The target is a bacterial chemotaxis protein, and the binder is a nanobody (VHH) of 124 residues. The structures and the effects on binding described here all come from computation, and none has been measured.

Target sequence: MVTEHRNELNERIDKIEAAYEYMLAYAAQGIESSVGTTQGQEVTAFLHDIETALDGLAGVVTAVAEAKNAEVVDTYRSFIDALETDALKTLGAVRLVLAQGSISSLLIDNLNASIHLRALLTDLFVFDEALK

Starting nanobody: QVQLQESGGGLVQAGGSLKLSCTASGLTSSTVGMGWFRQIARKKREFVASITLKYGYTNYLDSVKGRFIISRDDAKNTLYLQMNSLKPEDTAVYYCAAGERFTPNPADEDYGYWGQGTQVTVSS

The two are predicted to dock like this:
Amino acid sequence: MVTEHRNELNERIDKIEAAYEYMLAYAAQGIESSVGTTQGQEVTAFLHDIETALDGLAGVVTAVAEAKNAEVVDTYRSFIDALETDALKTLGAVRLVLAQGSISSLLIDNLNASIHLRALLTDLFVFDEALK
Amino acid sequence: QVQLQESGGGLVQAGGSLKLSCTASGLTSSTVGMGWFRQIARKKREFVASITLKYGYTNYLDSVKGRFIISRDDAKNTLYLQMNSLKPEDTAVYYCAAGERFTPNPADEDYGYWGQGTQVTVSS
């Protein structure tokens, strides 16, 4: 039986991964202005999906770790703290991009290359594999 | 180790079709996308098409949109490029490529893994 916390984590990871793959495709399209375009509406919706998925993410990760084995949660504390920091930095970068009047492919290319997004993705992949 | 092998190239008349295949082995969960590039002798390799692996988002070079279709068979670890309405300017060596996560622009040549290439020749 899949727990409620594990389902929540899976949904958040799915949102982040779907957005990331779309942003890779968006970066390749050479879009200079997103205003009035279908692609601009889609990338904006995906960026909001990331924003939603990051909200309270460390708490969800903690709950999954506790449900798996509460006695070792303190062992994972340093990693979960790092993940929370990476999520906050990623959220800041996403909000910076969302605050622009237009979202170019170059801007998304730079976001995709950012150390903050890459660190967060790595944290999630390590955690997801470790706690299978 | 990721290994990529292309097949399906050949000689075809203008207006004809070819389907390229790329068999991949050693792909891991960190592989985020695959693509096709082409190269005419002594020119820079040109992006043709890409597909992201989990959610299937595609990009195409403008000059091939509507004529070329990239697709993938997950069960066979095989990438395809269906090339329709071929033109003499499509003549090139076609390369399959695979990128691991943190490839920020799938149209760039920053892919970590490349096949050996297959020749496509379109005669007028």

Residues are numbered sequentially along each chain, without an antibody numbering scheme. The site on the target is helical. One stretch presents acidic D14, E17 and E21 among Y20, Y22, L24 and several alanines, while R118, L121 and F125 join the surface from later in the chain. The starting nanobody reaches the first stretch with CDR1 and CDR2, and its CDR3 spans both regions. Each step edits the baseline, meaning the best design so far.

The first step pairs G33->F in CDR1 with Y55->F in CDR2. Given both, the nanobody will likely bind far better, so this design becomes the baseline. G33 has no side chain and no lasting contact, whereas F33 lies against the target's L24. Position 55 loses its hydroxyl but stays against target E17, A18 and E21. Elsewhere, the backbone of binder F102 loses a hydrogen bond to target R118. Covering a hydrophobic leucine is a plausible source of the gain, although this step alone cannot separate the edits.

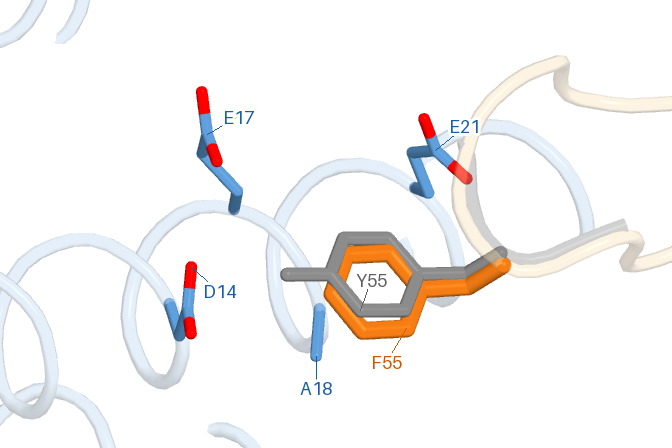
Y55->F, with the old side chain in gray, the new one in orange, and target D14, E17, A18 and E21 in blue. Dashes in these pictures mark polar contacts in a single prediction; the text goes by what most predictions agree on, which may be fewer bonds.

With G99->I in CDR3, the modelled interaction gains strength over the baseline, and the edit is kept. The glycine made no steady contact, while the isoleucine joins F33 at target L24, probably burying more nonpolar surface. Other contacts shift as well. Binder F33 reaches target A25, and framework F47 meets target A28 and Q29. In exchange, binder K54 loses a salt bridge to D14, Y57 leaves E21, and N59 loses its hydrogen bond to the A25 backbone.

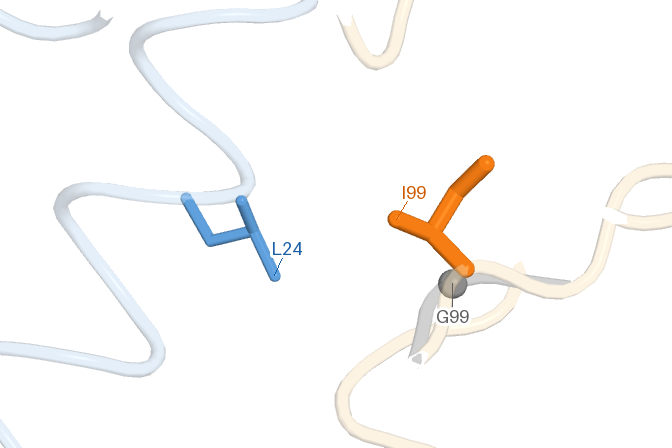
G99->I beside target L24, with the old binder laid onto the new pose.

Next come T58->I in CDR2 and Y111->S in CDR3. Predicted binding improves, and both edits enter the baseline. Neither position keeps a contact with the target before or after, so the contacts do not explain the gain, and neither edit can be credited alone.

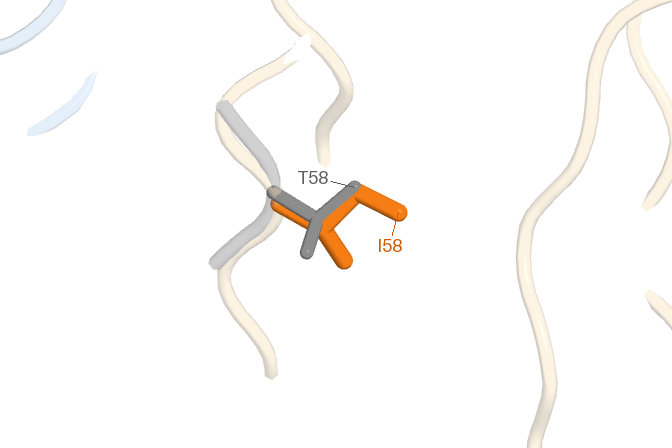
T58->I, with no target residue near enough to draw.

Taken together, T52->S in CDR2 and F102->N in CDR3 appear to disfavor binding strongly in the model, and the baseline stands. Serine preserves threonine's hydrogen bond and packing with target E21. Asparagine keeps the backbone hydrogen bond that position 102 now makes to target Y20, and still meets R118, but it loses L121. Binder N59 also lets go of target Y22. A small polar amide is a poor partner for leucine, which may account for part of the loss.

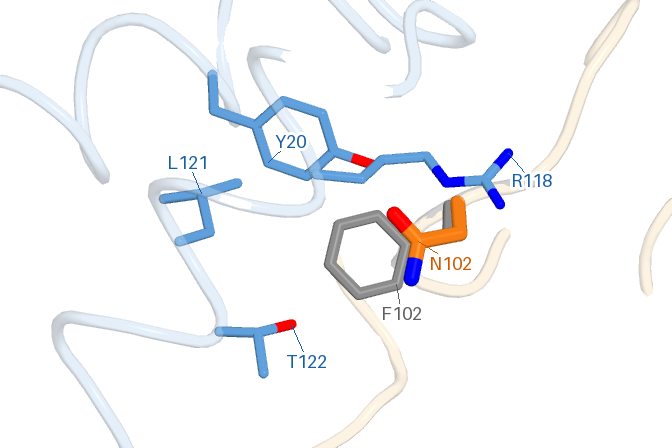
F102->N with target Y20, R118, L121 and T122.

If the binder is given F102->L alone, it will likely bind far worse, so the edit is dropped. Leucine still touches target R118 and L121, and its backbone hydrogen bonds to R118 as well as Y20. However, binder R101 no longer rests on target Y20, nor N59 on Y22. Hydrophobic character alone seems insufficient here: a broad, flat ring may fill this surface in a way that a branched side chain cannot.

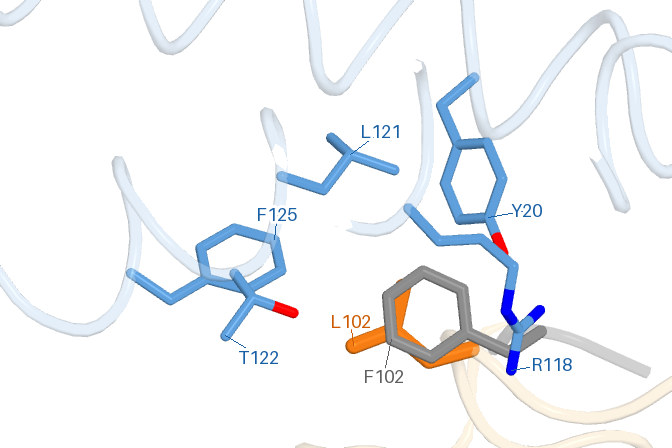
F102->L with target Y20, R118, L121, T122 and F125.

The F102->G variant makes a computed interaction much weaker than the baseline's and is set aside. The hydrogen bond to target Y20 survives, since it needs only the backbone, but the packing against R118 and L121 disappears. This suggests that the value of the position lies largely in its side chain.

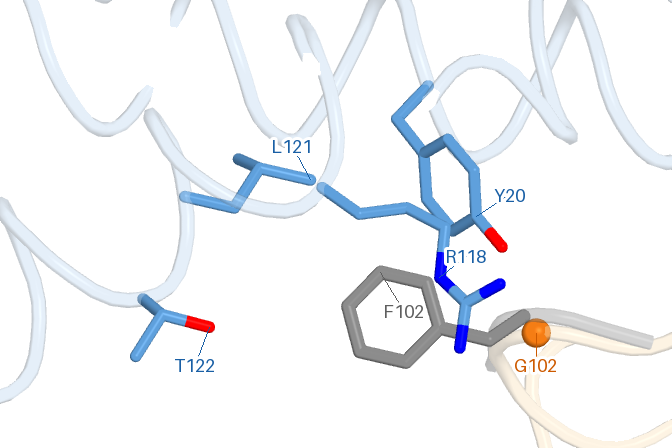
F102->G with target Y20, R118, L121 and T122.

With F55->L in CDR2, predicted binding worsens sharply, and F55 stays. The baseline ring lies along target D14, E17, A18 and E21, with a backbone hydrogen bond to E21. Leucine retains only A18. Binder K54 regains its salt bridge to target D14, but Y57 loses A18 and framework D62 loses a hydrogen bond to Q39. Acidic side chains have nonpolar carbons behind their charged tips, and a ring probably covers these better than leucine does.

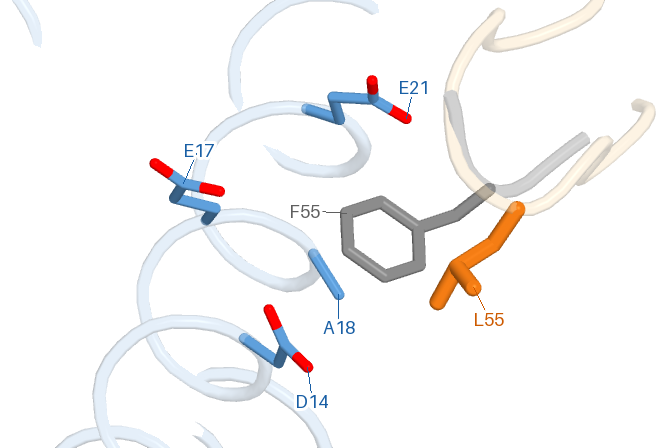
F55->L with target D14, E17, A18 and E21.

Taken on its own, F55->M appears to disfavor binding in the model and is not kept. Methionine holds target A18 and E21, including the backbone hydrogen bond, but gives up D14 and E17, and binder Y57 again loses A18. The penalty is smaller than with leucine, consistent with a longer, flexible side chain covering more of the ring's footprint.

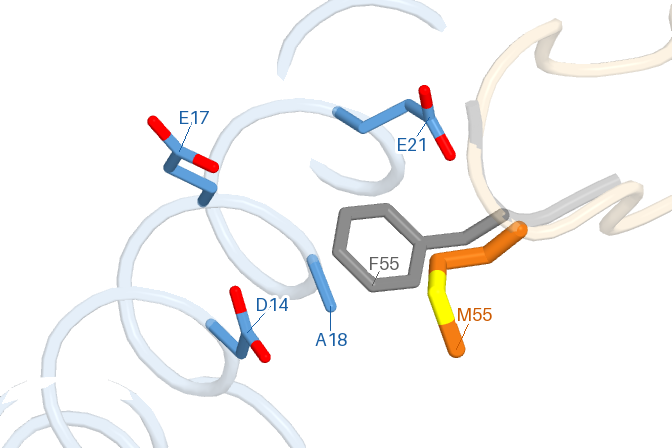
F55->M with target D14, E17, A18 and E21.

Given E100->A in CDR3, the nanobody will likely bind no differently, and the baseline is unchanged. Both glutamate and alanine only graze target L24. Removing a negative charge might seem useful against an acidic site, but this side chain apparently takes too little part in the interface to matter.

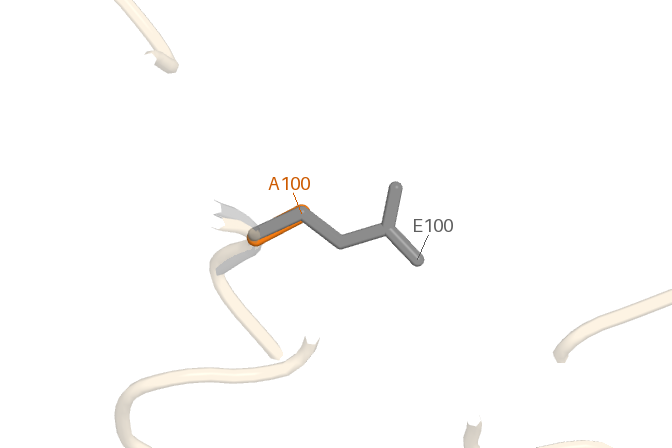
E100->A, with no target residue close enough to show.

With Y57->W in CDR2, the modelled interaction keeps about the strength of the baseline, so tyrosine remains. Tryptophan preserves the contacts with target A18, Y22 and F46, reaches E21, and adds a hydrogen bond to the A18 backbone. Extra contacts need not bring a net gain, perhaps because a new hydrogen bond often just replaces one made with water.

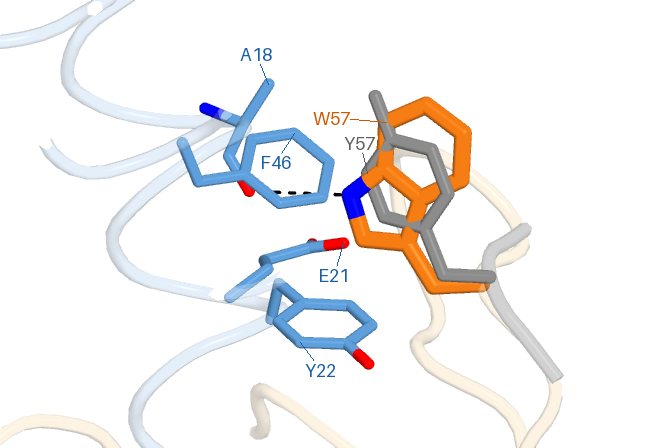
Y57->W with target A18, E21, Y22 and F46.

Predicted binding with G56->Q, also in CDR2, holds, and the edit is not adopted. Either residue only brushes target E21. Framework F37 picks up a contact with target A28, to no evident benefit. Giving a glycine a side chain seems to do little when that side chain finds no surface to settle on.

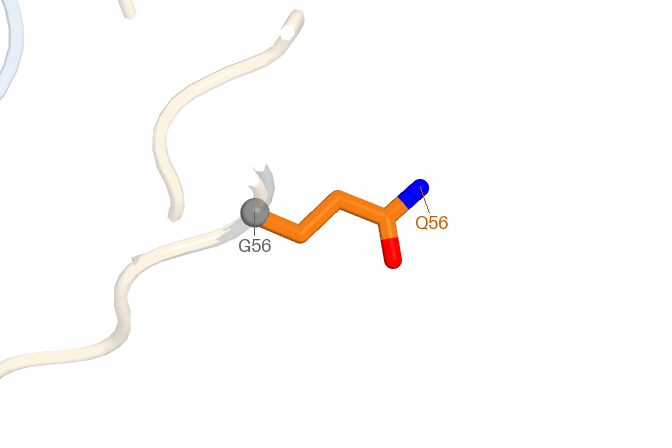
G56->Q, with no target residue near enough to draw.

As a pair, R101->S and F102->L in CDR3 appear to disfavor binding in the model, and both are discarded. The long arginine lay against target Y20 and F125, whereas serine merely skims Y20 and L24. Leucine meets target R118 and makes backbone hydrogen bonds to Y20 and R118, but misses L121. Since F102->L alone carried a larger penalty, there is no sign that the serine adds harm.

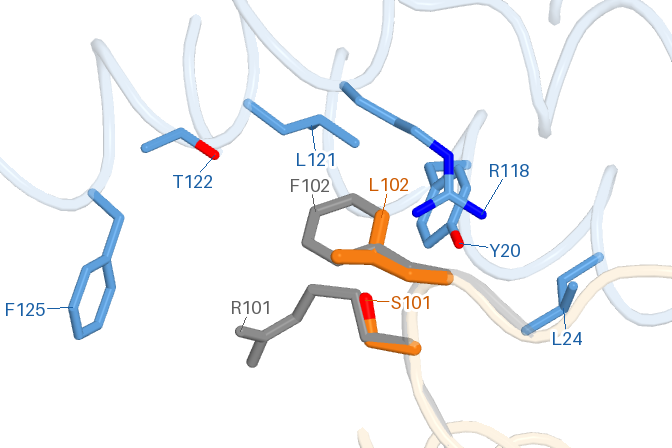
R101->S and F102->L with target Y20, L24, R118, L121, T122 and F125.

If the binder receives T52->N and F102->Y, it will likely bind about as well as before, and the baseline stands. Tyrosine keeps the contacts of phenylalanine and also leans on target Y20. Asparagine hydrogen bonds to the backbone of target E21 but no longer packs there. Binder R101 gains salt bridges to E17 and E21, and N59 a hydrogen bond to Q29, while K54 and F55 lose their backbone bonds to E21 and Y57 leaves A18. The result fits a preference for a ring at 102, though gains and losses could be cancelling.

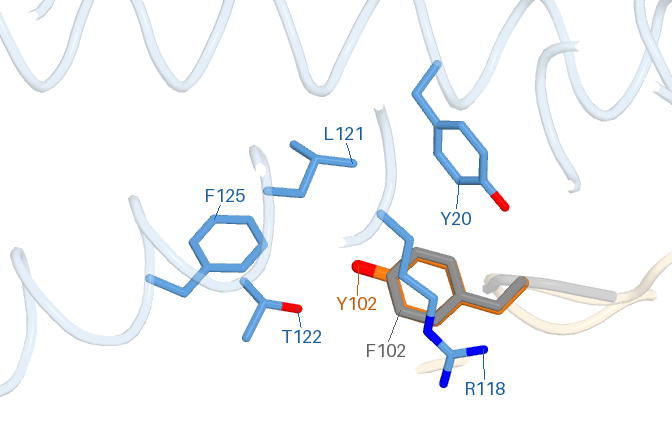
F102->Y with target Y20, R118, L121, T122 and F125.

In the variant with Y57->S and F102->A, the computed interaction loses much of its strength, and neither edit is kept. Serine scarcely reaches target Y22 and F46, and alanine retains only the backbone bond to Y20. Binder I99 also comes away from target L24. The earlier edits at 102 suggest that losing this ring could be enough, so the cost of shrinking Y57 remains unknown.

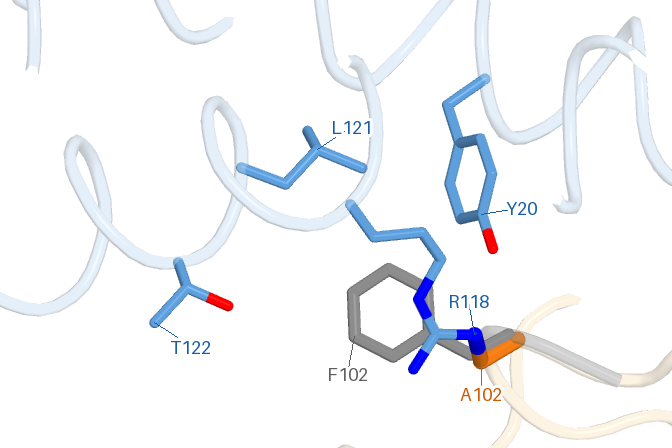
F102->A with target Y20, R118, L121 and T122.

With T52->I and R101->I, expected binding holds, leaving the baseline in place. I52 cannot make threonine's hydrogen bond to target E21, but it sits against E21 and A25. I101 keeps target Y20 and F125 and adds a backbone bond to Y20. Binder F102 gains packing with Y20, while V32 and F33 leave L24 and K54 loses its backbone bond to E21. In this combination, neither the hydroxyl at 52 nor the charge at 101 looks essential.

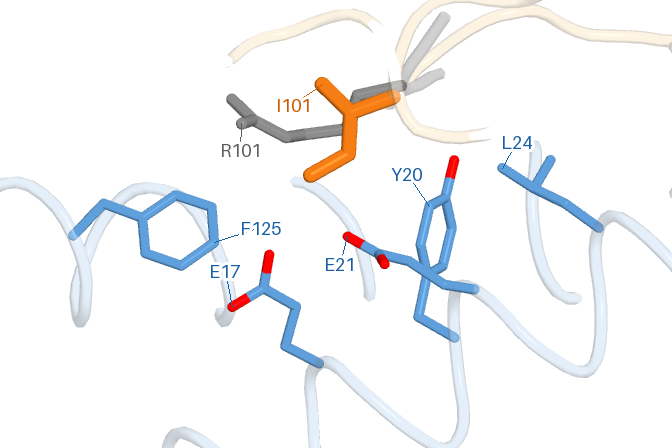
R101->I with target E17, Y20, E21, L24 and F125.

On its own, L53->N in CDR2 appears neutral for predicted binding and is not carried forward. Both side chains make only glancing contact with target E21, which probably explains why exchanging a nonpolar residue for a polar one matters so little.

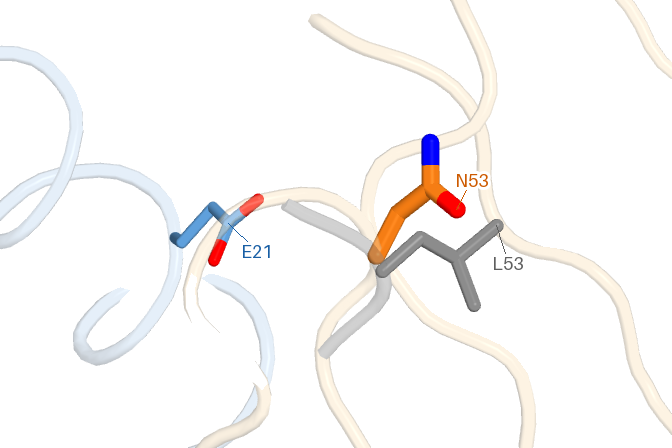
L53->N with target E21.

Given F55->Y, which restores the starting residue, the nanobody will likely bind no differently, and F55 is retained. Tyrosine covers the same target residues and adds a hydrogen bond to D14. The ring seems to matter and the hydroxyl to be optional. This also points to G33->F as the main source of the gain in the first step, although the comparison is made in a later background.

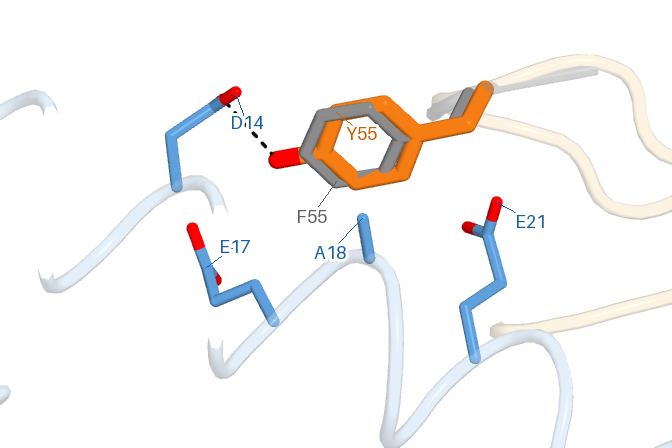
F55->Y with target D14, E17, A18 and E21.

The best design overall carries G33->F, Y55->F, T58->I, G99->I and Y111->S. It is predicted to bind far better than the starting nanobody, and its interface is modelled with confidence.

Final sequence: QVQLQESGGGLVQAGGSLKLSCTASGLTSSTVFMGWFRQIARKKREFVASITLKFGYINYLDSVKGRFIISRDDAKNTLYLQMNSLKPEDTAVYYCAAIERFTPNPADEDSGYWGQGTQVTVSS

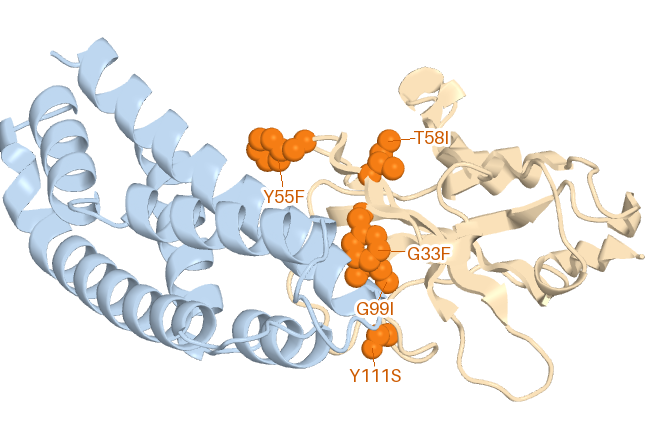
The final complex, with the target in pale blue, the binder in pale orange, and the side chains that differ from the start as orange spheres.

Against this target, the predictions favor substantial hydrophobic side chains around target L24, supplied here by binder F33 and I99. They favor an aromatic ring at binder 55, either phenylalanine or tyrosine, lying along the target helix from D14 to E21. They favor another ring at binder 102 against target R118 and L121, with phenylalanine best supported and tyrosine tolerated in a paired edit. Binder I58 and S111 are favored together, for reasons the contacts do not reveal.

There is more latitude elsewhere in the binder. Position 57 accepts tyrosine or tryptophan, 52 and 101 tolerate isoleucine together, and the edits tried at 53, 56 and 100 change little. The thing to avoid is replacing the ring at 55 or 102 with a nonaromatic side chain, since even a hydrophobic substitute is predicted to weaken binding.